# Mutations in a minibinder against ribosome-binding factor A

A methionine on a strand of ribosome-binding factor A, from Candidatus Atelocyanobacterium thalassa, sat at the centre of the binding site, with both a strand and a helix of a 74-residue minibinder resting against it. All structures and binding outcomes described here were predicted by computation rather than measured.

Target sequence: MANSRRVSRISSLIKREISNMLLFDIKDDRVGAGMISITNVYLSGDLQHVKIFVSIYGTEELQLETMQGLRSSEGYVRKELAQRIRLRRAPDVQFFQDHSIEKGNEMLHLLNELRDTDTTEQDASSLI

Starting binder: QRRLVQIDLDDGGVDLFIPLSKKEYKKYRKNRKKVEKVFKKVRKLFKKYGGKKKKVLKELLLFAYKEIMKVLNQ

A model of the two together, with the target as the first chain:
Amino acid sequence: MANSRRVSRISSLIKREISNMLLFDIKDDRVGAGMISITNVYLSGDLQHVKIFVSIYGTEELQLETMQGLRSSEGYVRKELAQRIRLRRAPDVQFFQDHSIEKGNEMLHLLNELRDTDTTEQDASSLI
Amino acid sequence: QRRLVQIDLDDGGVDLFIPLSKKEYKKYRKNRKKVEKVFKKVRKLFKKYGGKKKKVLKELLLFAYKEIMKVLNQ
Repeated sequence: MANSRRVSRISSLIKREISNMLLFDIKDDRVGAGMISITNVYLSGDLQHVKIFVSIYGTEELQLETMQGLRSSEGYVRKELAQRIRLRRAPDVQFFQDHSIEKGNEMLHLLNELRDTDTTEQDASSLI
Repeated sequence: QRRLVQIDLDDGGVDLFIPLSKKEYKKYRKNRKKVEKVFKKVRKLFKKYGGKKKKVLKELLLFAYKEIMKVLNQ
């Protein structure tokens, strides 16, 4: 079992490498269907289980498409993490969707439609 | 193929990823300094509003998307 400092350091490296894979290496075009927030990366104390938590913003169809792309990429991510982080064994990798913000996803869809159709803008900027 | 643009919010483990079409990504590359100013503002808001709360992340993503699109469509 690795100590908590080592687990924390490796978790940070894993988050960085997953981010790089999303930006440059994962070829599944479904991964870019929705907007993604990586909210947490957990690494087990034995370094054998990686859990990647994501929030996905978009329509239900875009969320499903994005998660299908991520899940299809789990094997690739597992292989690449073992090589990039230099672990003795490739950890199991799972993507989990955080479903707590379902009602907000329709706002993202509406914003995209307003950009595409050039309809009257509604002031969604008040959200900040 | 769509390309993702990353907003790295902090070493606390949170990133935002915004997909851009090929055309939008080309404009992003030409306007990187302006877009980086948006990123700095998003990071400042993340720090101000307490980090990983999901309501905050949703609002930041909506804000970032809108501000990036303003830059890309000018």

That methionine, target Met35, adjoined the segment paired with the binder's second strand. Each mutant was made from the best design so far and compared with it. All mutated residues belonged to the binder.

## Phe17→Ile + Lys54→Trp + Lys66→Glu

Phe17, on the second strand, lay among target Ser19, Leu22, Leu23, Ile36 and Ile38. On the second helix, Lys54 formed a salt bridge with target Asp98, and Lys66 grazed target Asp123. The mutant ranked far lower and could not be placed reliably. Loss of the ring or the salt bridge may have been responsible.

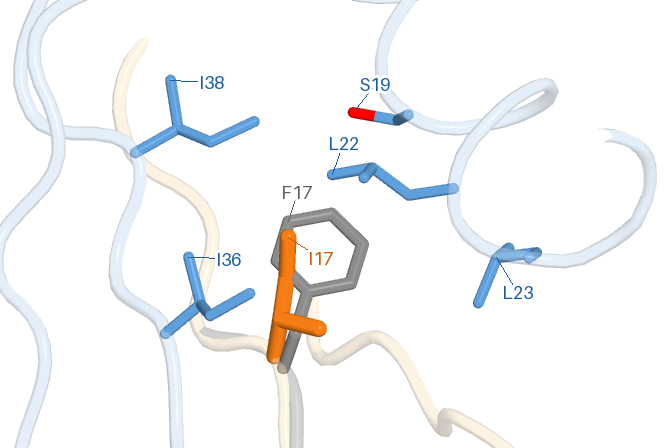
Phe17→Ile overlaid on the earlier pose, with the old side chain gray, the new one orange and target residues, including Leu22, Leu23 and Ile36, blue. Dashes in these pictures mark polar contacts in a single prediction; a bond that most other predictions lack is treated as absent in the text.

## Arg2→Lys + Leu16→Glu + Lys52→Ala

Arg2, near the amino terminus, hydrogen-bonded to target Asp29 and Gly32. Leu16 on the second strand touched target Ser37, while loop residue Lys52 had no lasting contact. The combination was predicted to be deleterious. No clear binding mode emerged, possibly because glutamate put a charge on the paired strand.

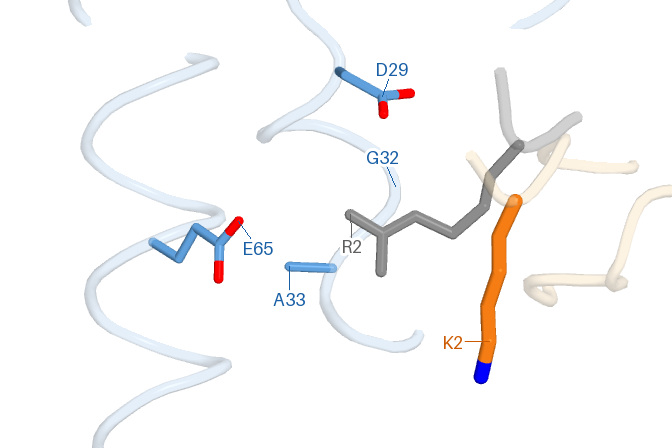
Arg2→Lys overlaid on the earlier pose near target Asp29 and Gly32.

## Asp15→Ser

Asp15, on the second strand, formed a salt bridge with target Lys15 and hydrogen bonds to target Ser19, Ser37 and Ile38. Its replacement was predicted to be neutral. Serine hydrogen-bonded to target Lys15 and kept the backbone pairing with Ile38, which apparently sufficed.

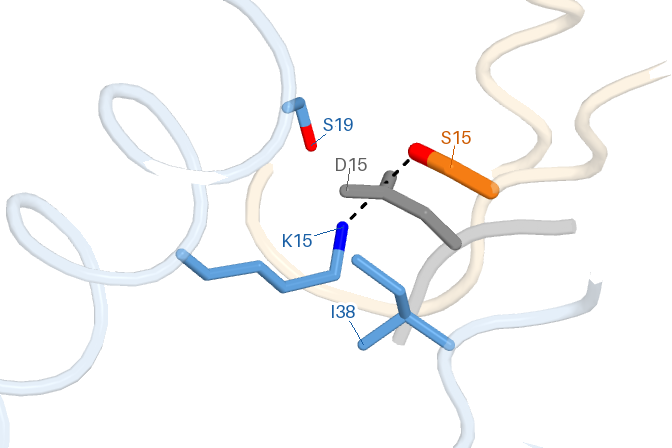
Asp15→Ser beside target Lys15, Ser19 and Ile38.

## Arg2→Leu + Pro19→Gln + Lys52→Ser

Pro19, on the second strand, rested against target Gly32, Gly34 and Met35. Arg2 bonded to the same stretch, and Lys52 had no steady partner. This mutant scored far below the starting design and had no dependable pose. Flexible, polar glutamine may have fitted poorly where the compact proline had been.

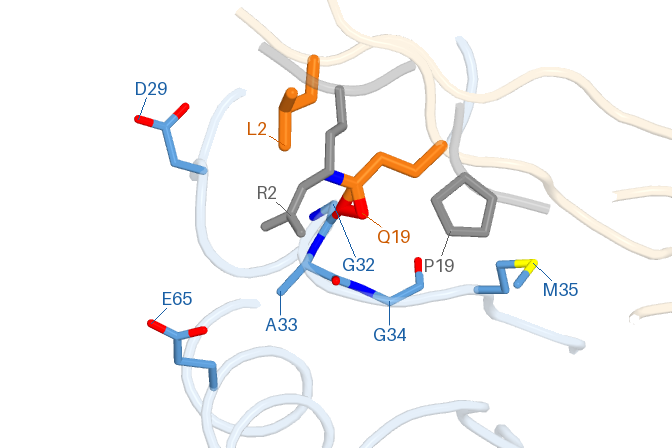
Pro19→Gln + Arg2→Leu near target Asp29, Gly32, Gly34 and Met35.

## Leu4→Glu

Leu4, on the first strand, lay against target Leu22. With glutamate there, the modelled interaction became much weaker, and the binder's placement was uncertain. A carboxylate probably could not shed water favorably against this hydrophobic surface.

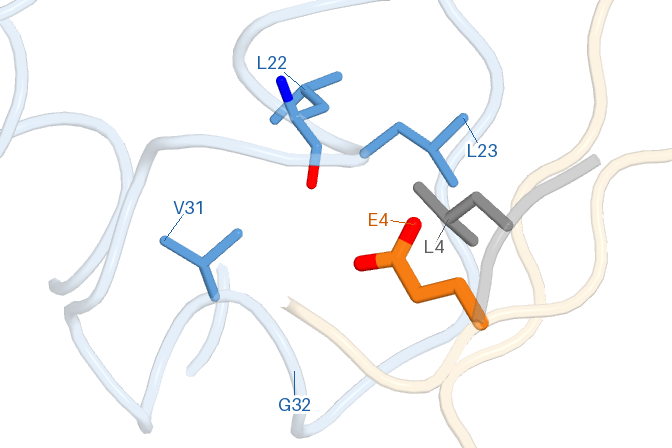
Leu4→Glu facing target Leu22, Leu23 and Val31.

## Gly13→Gln + Phe17→Asn + Lys58→Ile

Gly13 on the second strand skimmed target Lys15, Ile38 and Thr39, Phe17 filled its hydrophobic pocket, and Lys58 on the second helix met target Tyr57 and Ile101. The mutations were predicted to destabilize the complex greatly. No reliable pose remained, plausibly because small, polar asparagine could not replace the ring.

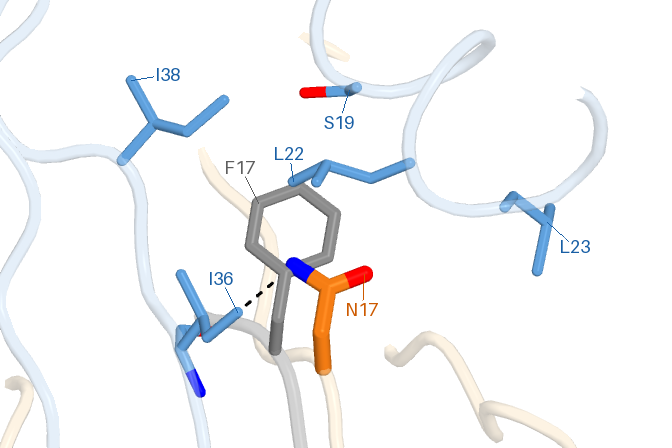
Phe17→Asn among target Leu22, Leu23, Ile36 and Ile38.

## Glu59→Arg + Phe63→Tyr + Met69→Thr

None of these second-helix residues had touched the target consistently. The mutant ranked lower. The binder shifted and its Arg59 brushed target Met107 and Leu110, but the contacts did not explain the decline.

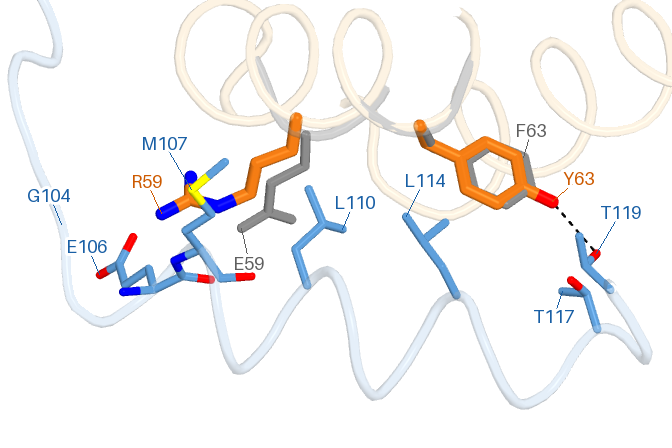
Glu59→Arg + Phe63→Tyr near target Met107, Leu110 and Leu114, with the old binder overlaid on the new pose.

## Arg2→Tyr + Phe17→Trp + Lys55→Arg

Arg2 bonded to target Asp29 and Gly32, Phe17 occupied the pocket, and Lys55 on the second helix grazed target Ile101. The predicted effect was strongly deleterious, leaving no well-defined complex. Tryptophan may have been too bulky, although its effect was not isolated.

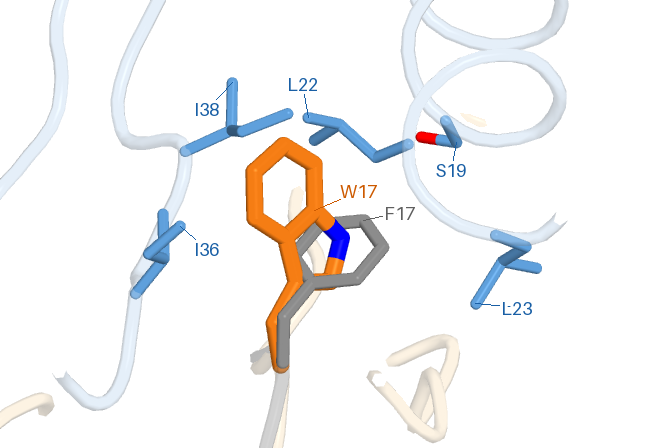
Phe17→Trp overlaid on the earlier pose among target Leu22, Leu23 and Ile38.

## Asp15→Gln

Glutamine replaced the aspartate that paired with target Lys15. The mutant scored about level with the starting design. In a shifted pose, Gln15 kept hydrogen bonds to target Ser19 and Ile38, and binder Lys54 reached target Ser100. The salt bridge again appeared dispensable.

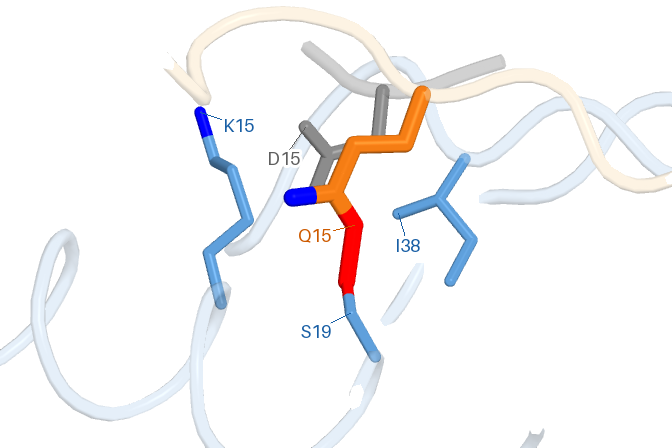
Asp15→Gln beside target Lys15, Ser19 and Ile38.

## Gln6→Glu + Asp15→Ser + Lys55→Ser

Gln6, on the first strand, touched target Leu23, Asp15 paired with target Lys15, and Lys55 lightly contacted target Ile101. The modelled interaction became stronger, and all three mutations were carried forward.

Glu6 retained the Leu23 contact, hydrogen-bonded to target Ser19 and formed salt bridges with target Lys15 and Arg16, both of which binder Asp8 now also engaged. Ser15 hydrogen-bonded to target Lys15, and Ser55 met target Glu102. Since Asp15→Ser alone had been neutral, charge pairing from the first strand was a likely explanation, though the contributions were not separated.

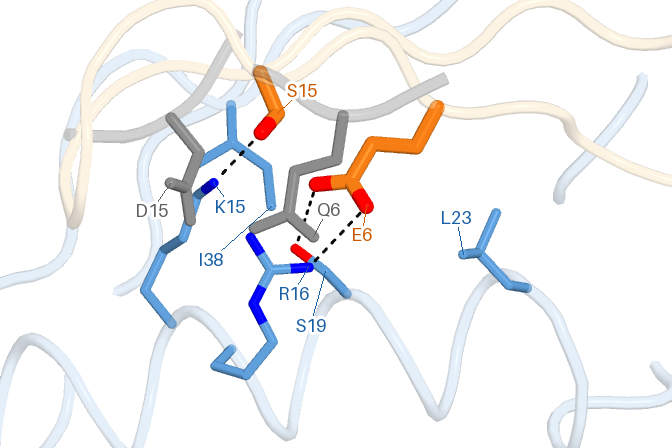
Asp15→Ser + Gln6→Glu facing target Lys15, Arg16, Ser19 and Leu23.

## Phe17→Leu

Phe17 spanned the pocket between the target's helix and strand. With leucine as the only change, the mutant scored far below the best design so far. Leu17 kept the backbone pairing and its contacts with target Leu22, Ile36 and Ile38, but lost Ser19 and Leu23. Binder Leu4 picked up target Leu23, while binder Leu16 left target Ser37. Hydrophobicity alone seemed insufficient without the ring's reach and shape.

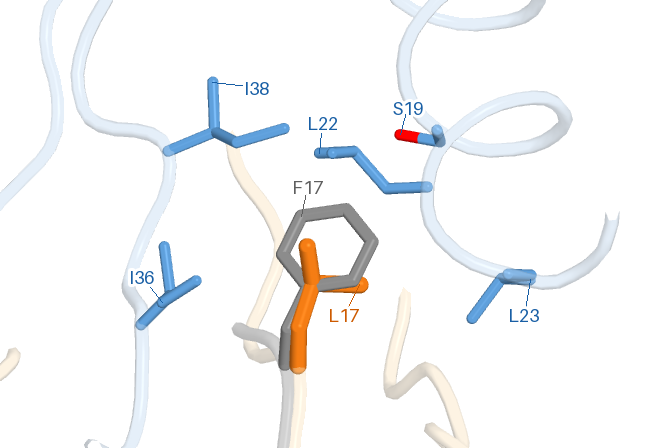
Phe17→Leu among target Ser19, Leu22, Leu23, Ile36 and Ile38.

## Glu6→Val + Ser15→Gly + Lys52→Pro

Glu6 paired with target Lys15 and Arg16, Ser15 bonded to target Lys15 and Ile38, and Lys52 lacked a regular partner. This set was predicted to be highly destabilizing and gave no trustworthy pose. Valine cannot form salt bridges, and glycine may have loosened the strand.

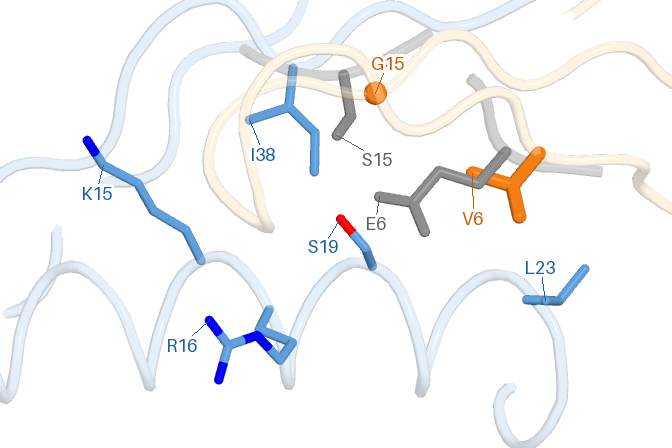
Ser15→Gly + Glu6→Val near target Lys15, Arg16 and Ile38.

## Leu57→Ile

Leu57, on the second helix, made glancing contact with target Ser37, Thr39 and Tyr57. Isoleucine was predicted to be beneficial and was retained. It only brushed target Ser37, but binder Leu61 gained contact with target Ile36 and binder Leu62 with target Tyr57, while binder Lys58 lost a backbone hydrogen bond to that tyrosine. The benefit was perhaps indirect, arising from how the helix settled.

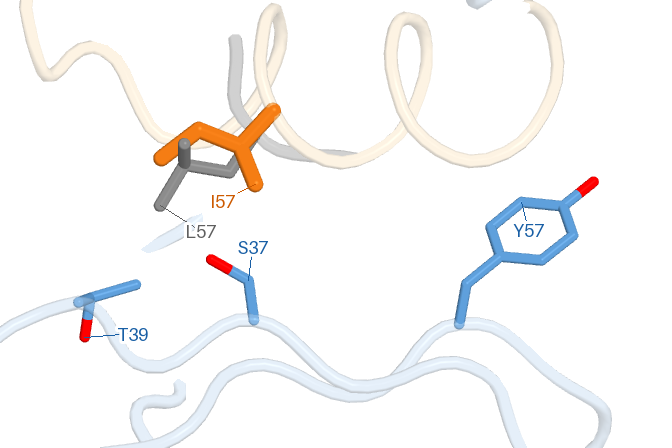
Leu57→Ile near target Ser37, Thr39 and Tyr57.

## Arg2→Ile + Glu59→Pro + Leu62→Pro

Arg2 bonded to target Gly32, Glu59 touched target Met107, and Leu62 lay on target Tyr57. The ranking was essentially unchanged, and the mutations were not kept. Ile2 lost the hydrogen bond and binder Ile18 left target Met35, but the prolines preserved their predecessors' contacts, with Pro59 adding target Leu110. That packing may have offset proline's usual cost in a helix.

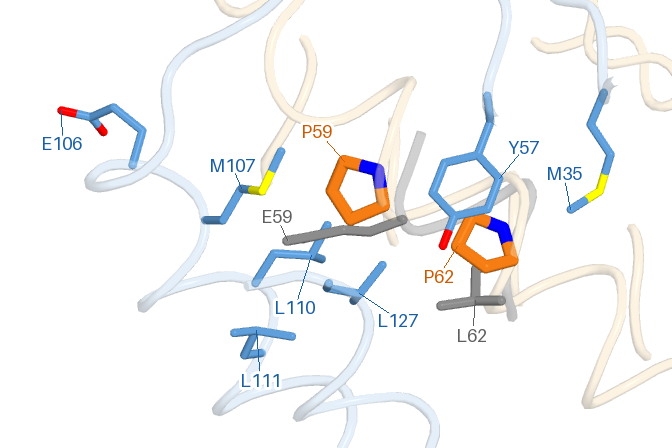
Glu59→Pro + Leu62→Pro near target Tyr57, Met107 and Leu110.

## Pro19→Phe + Ser55→Asp + Ile57→Leu

Pro19 sat against target Gly32 and Met35, while Ser55 and Ile57 grazed target Ile101 and Ser37, respectively. The modelled interaction weakened sharply, and no convincing arrangement was found. Phenylalanine may have crowded the target loop, compounding the reversal at position 57.

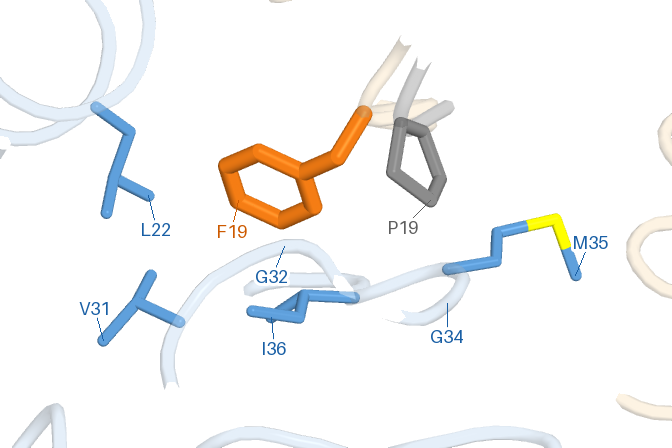
Pro19→Phe beside target Gly32, Gly34 and Met35.

## Arg3→Trp + Gly12→His + Phe17→Ile

Arg3 on the first strand skimmed target Leu23 and Phe24, loop residue Gly12 brushed target Lys15, and Phe17 held the pocket. The mutant ranked far lower, with its pose unresolved. As with the other aliphatic replacements, loss of the ring was a plausible cause.

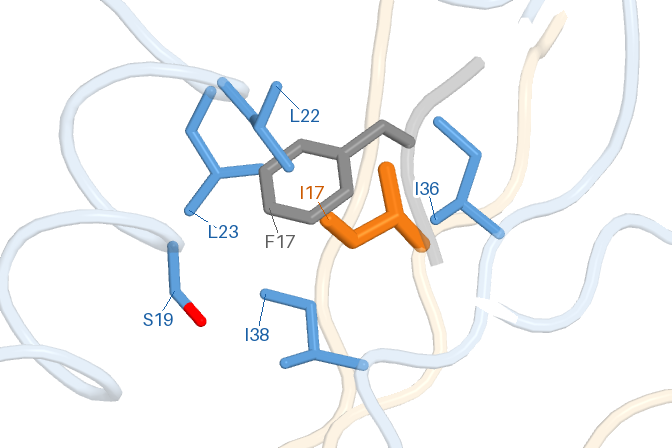
Phe17→Ile among target Leu22, Leu23, Ile36 and Ile38.

## Lys48→Ala + Glu59→Gln + Leu62→Glu

Lys48, on the first helix, had no persistent contact, whereas Glu59 met target Met107 and Leu62 met target Tyr57. The combination was predicted to be neutral and was not adopted. Gln59 lay loosely beside target Glu102, Lys103 and Gly104. Glu62 still touched target Tyr57, suggesting that this contact accepted varied side chains.

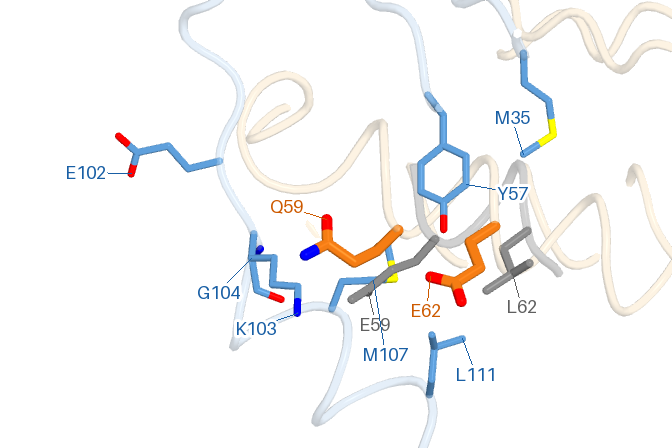
Glu59→Gln + Leu62→Glu near target Tyr57, Glu102 and Met107.

## Lys58→Gln + Leu61→Gln + Leu62→Pro

All three second-helix residues touched target Tyr57, with Lys58 also reaching target Ile101 and Leu61 reaching target Met35 and Ile36. The mutations were predicted to stabilize the complex and were carried forward.

Gln61 hydrogen-bonded to target Ser37 while staying against Met35 and Tyr57. Gln58 kept target Ile101, and Pro62 kept target Tyr57. Binder Ser15, Ile18 and Pro19 lost contacts with target Ser37, Met35 and Gly32, respectively. The new hydrogen bond may have outweighed these losses, but no mutation was tested alone.

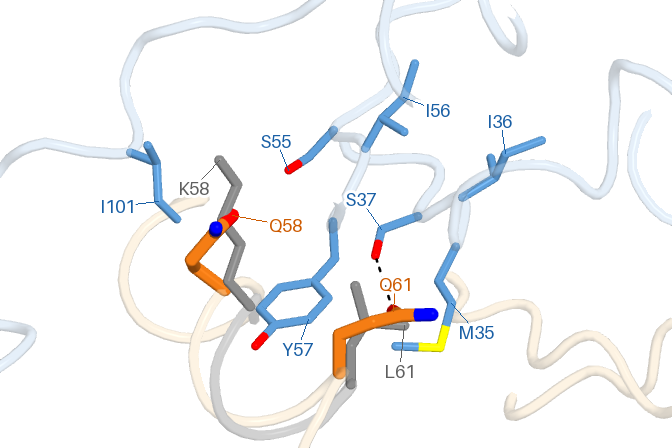
Leu61→Gln + Lys58→Gln near target Met35, Ser37, Tyr57 and Ile101.

## Arg2→Ile

Arg2 rested on target Gly32 and hydrogen-bonded to its backbone. The mutant ranked alongside the best design so far and did not replace it. Ile2 made a backbone hydrogen bond to target Asp29, and binder Pro19 regained target Gly32, which may have compensated for the arginine.

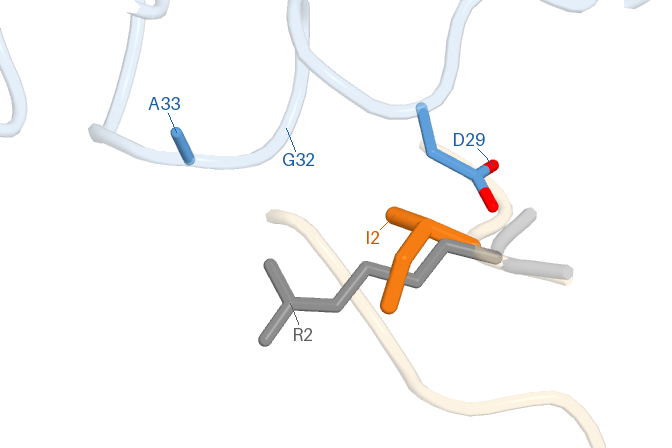
Arg2→Ile beside target Asp29, Gly32 and Ala33.

## The resulting design and the target's preferences

The best design overall carried Gln6→Glu + Asp15→Ser + Lys55→Ser + Leu57→Ile + Lys58→Gln + Leu61→Gln + Leu62→Pro. It ranked far above the start, and its interface was predicted with confidence.

Final binder: QRRLVEIDLDDGGVSLFIPLSKKEYKKYRKNRKKVEKVFKKVRKLFKKYGGKKKSVIQELQPFAYKEIMKVLNQ

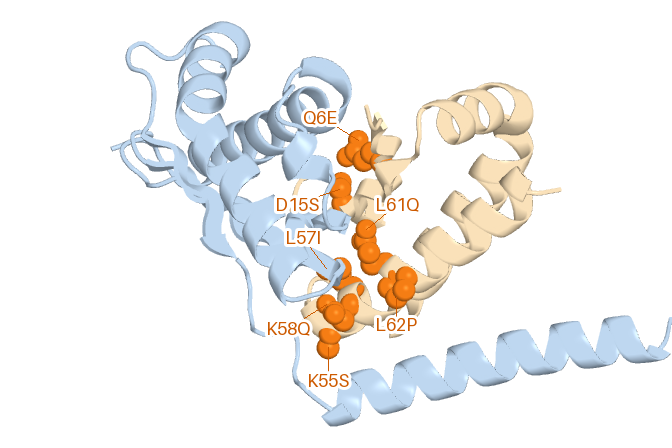
The final complex, with the target pale blue, the binder pale orange and side chains that differ from the start as orange spheres.

The predictions favored a binder strand paired with target Ile36 and Ile38, presenting Phe17 to the adjacent pocket, with hydrophobic Leu4 covering target Leu22. Compact Pro19 beside target Met35 and acidic Glu6 and Asp8 facing target Lys15 also appeared favorable, although none was tested alone.

On the second helix, the models preferred isoleucine to leucine at position 57 and favored a combination in which Gln61 both packed on target Met35 and bonded to Ser37. Binder Tyr49 and Phe63 extended the final interface to target Leu110 and Leu114, while binder positions 2, 15 and 62 tolerated different side chains. The predictions argued most clearly against placing an acidic residue at position 4 or replacing Phe17, even with another hydrophobic residue.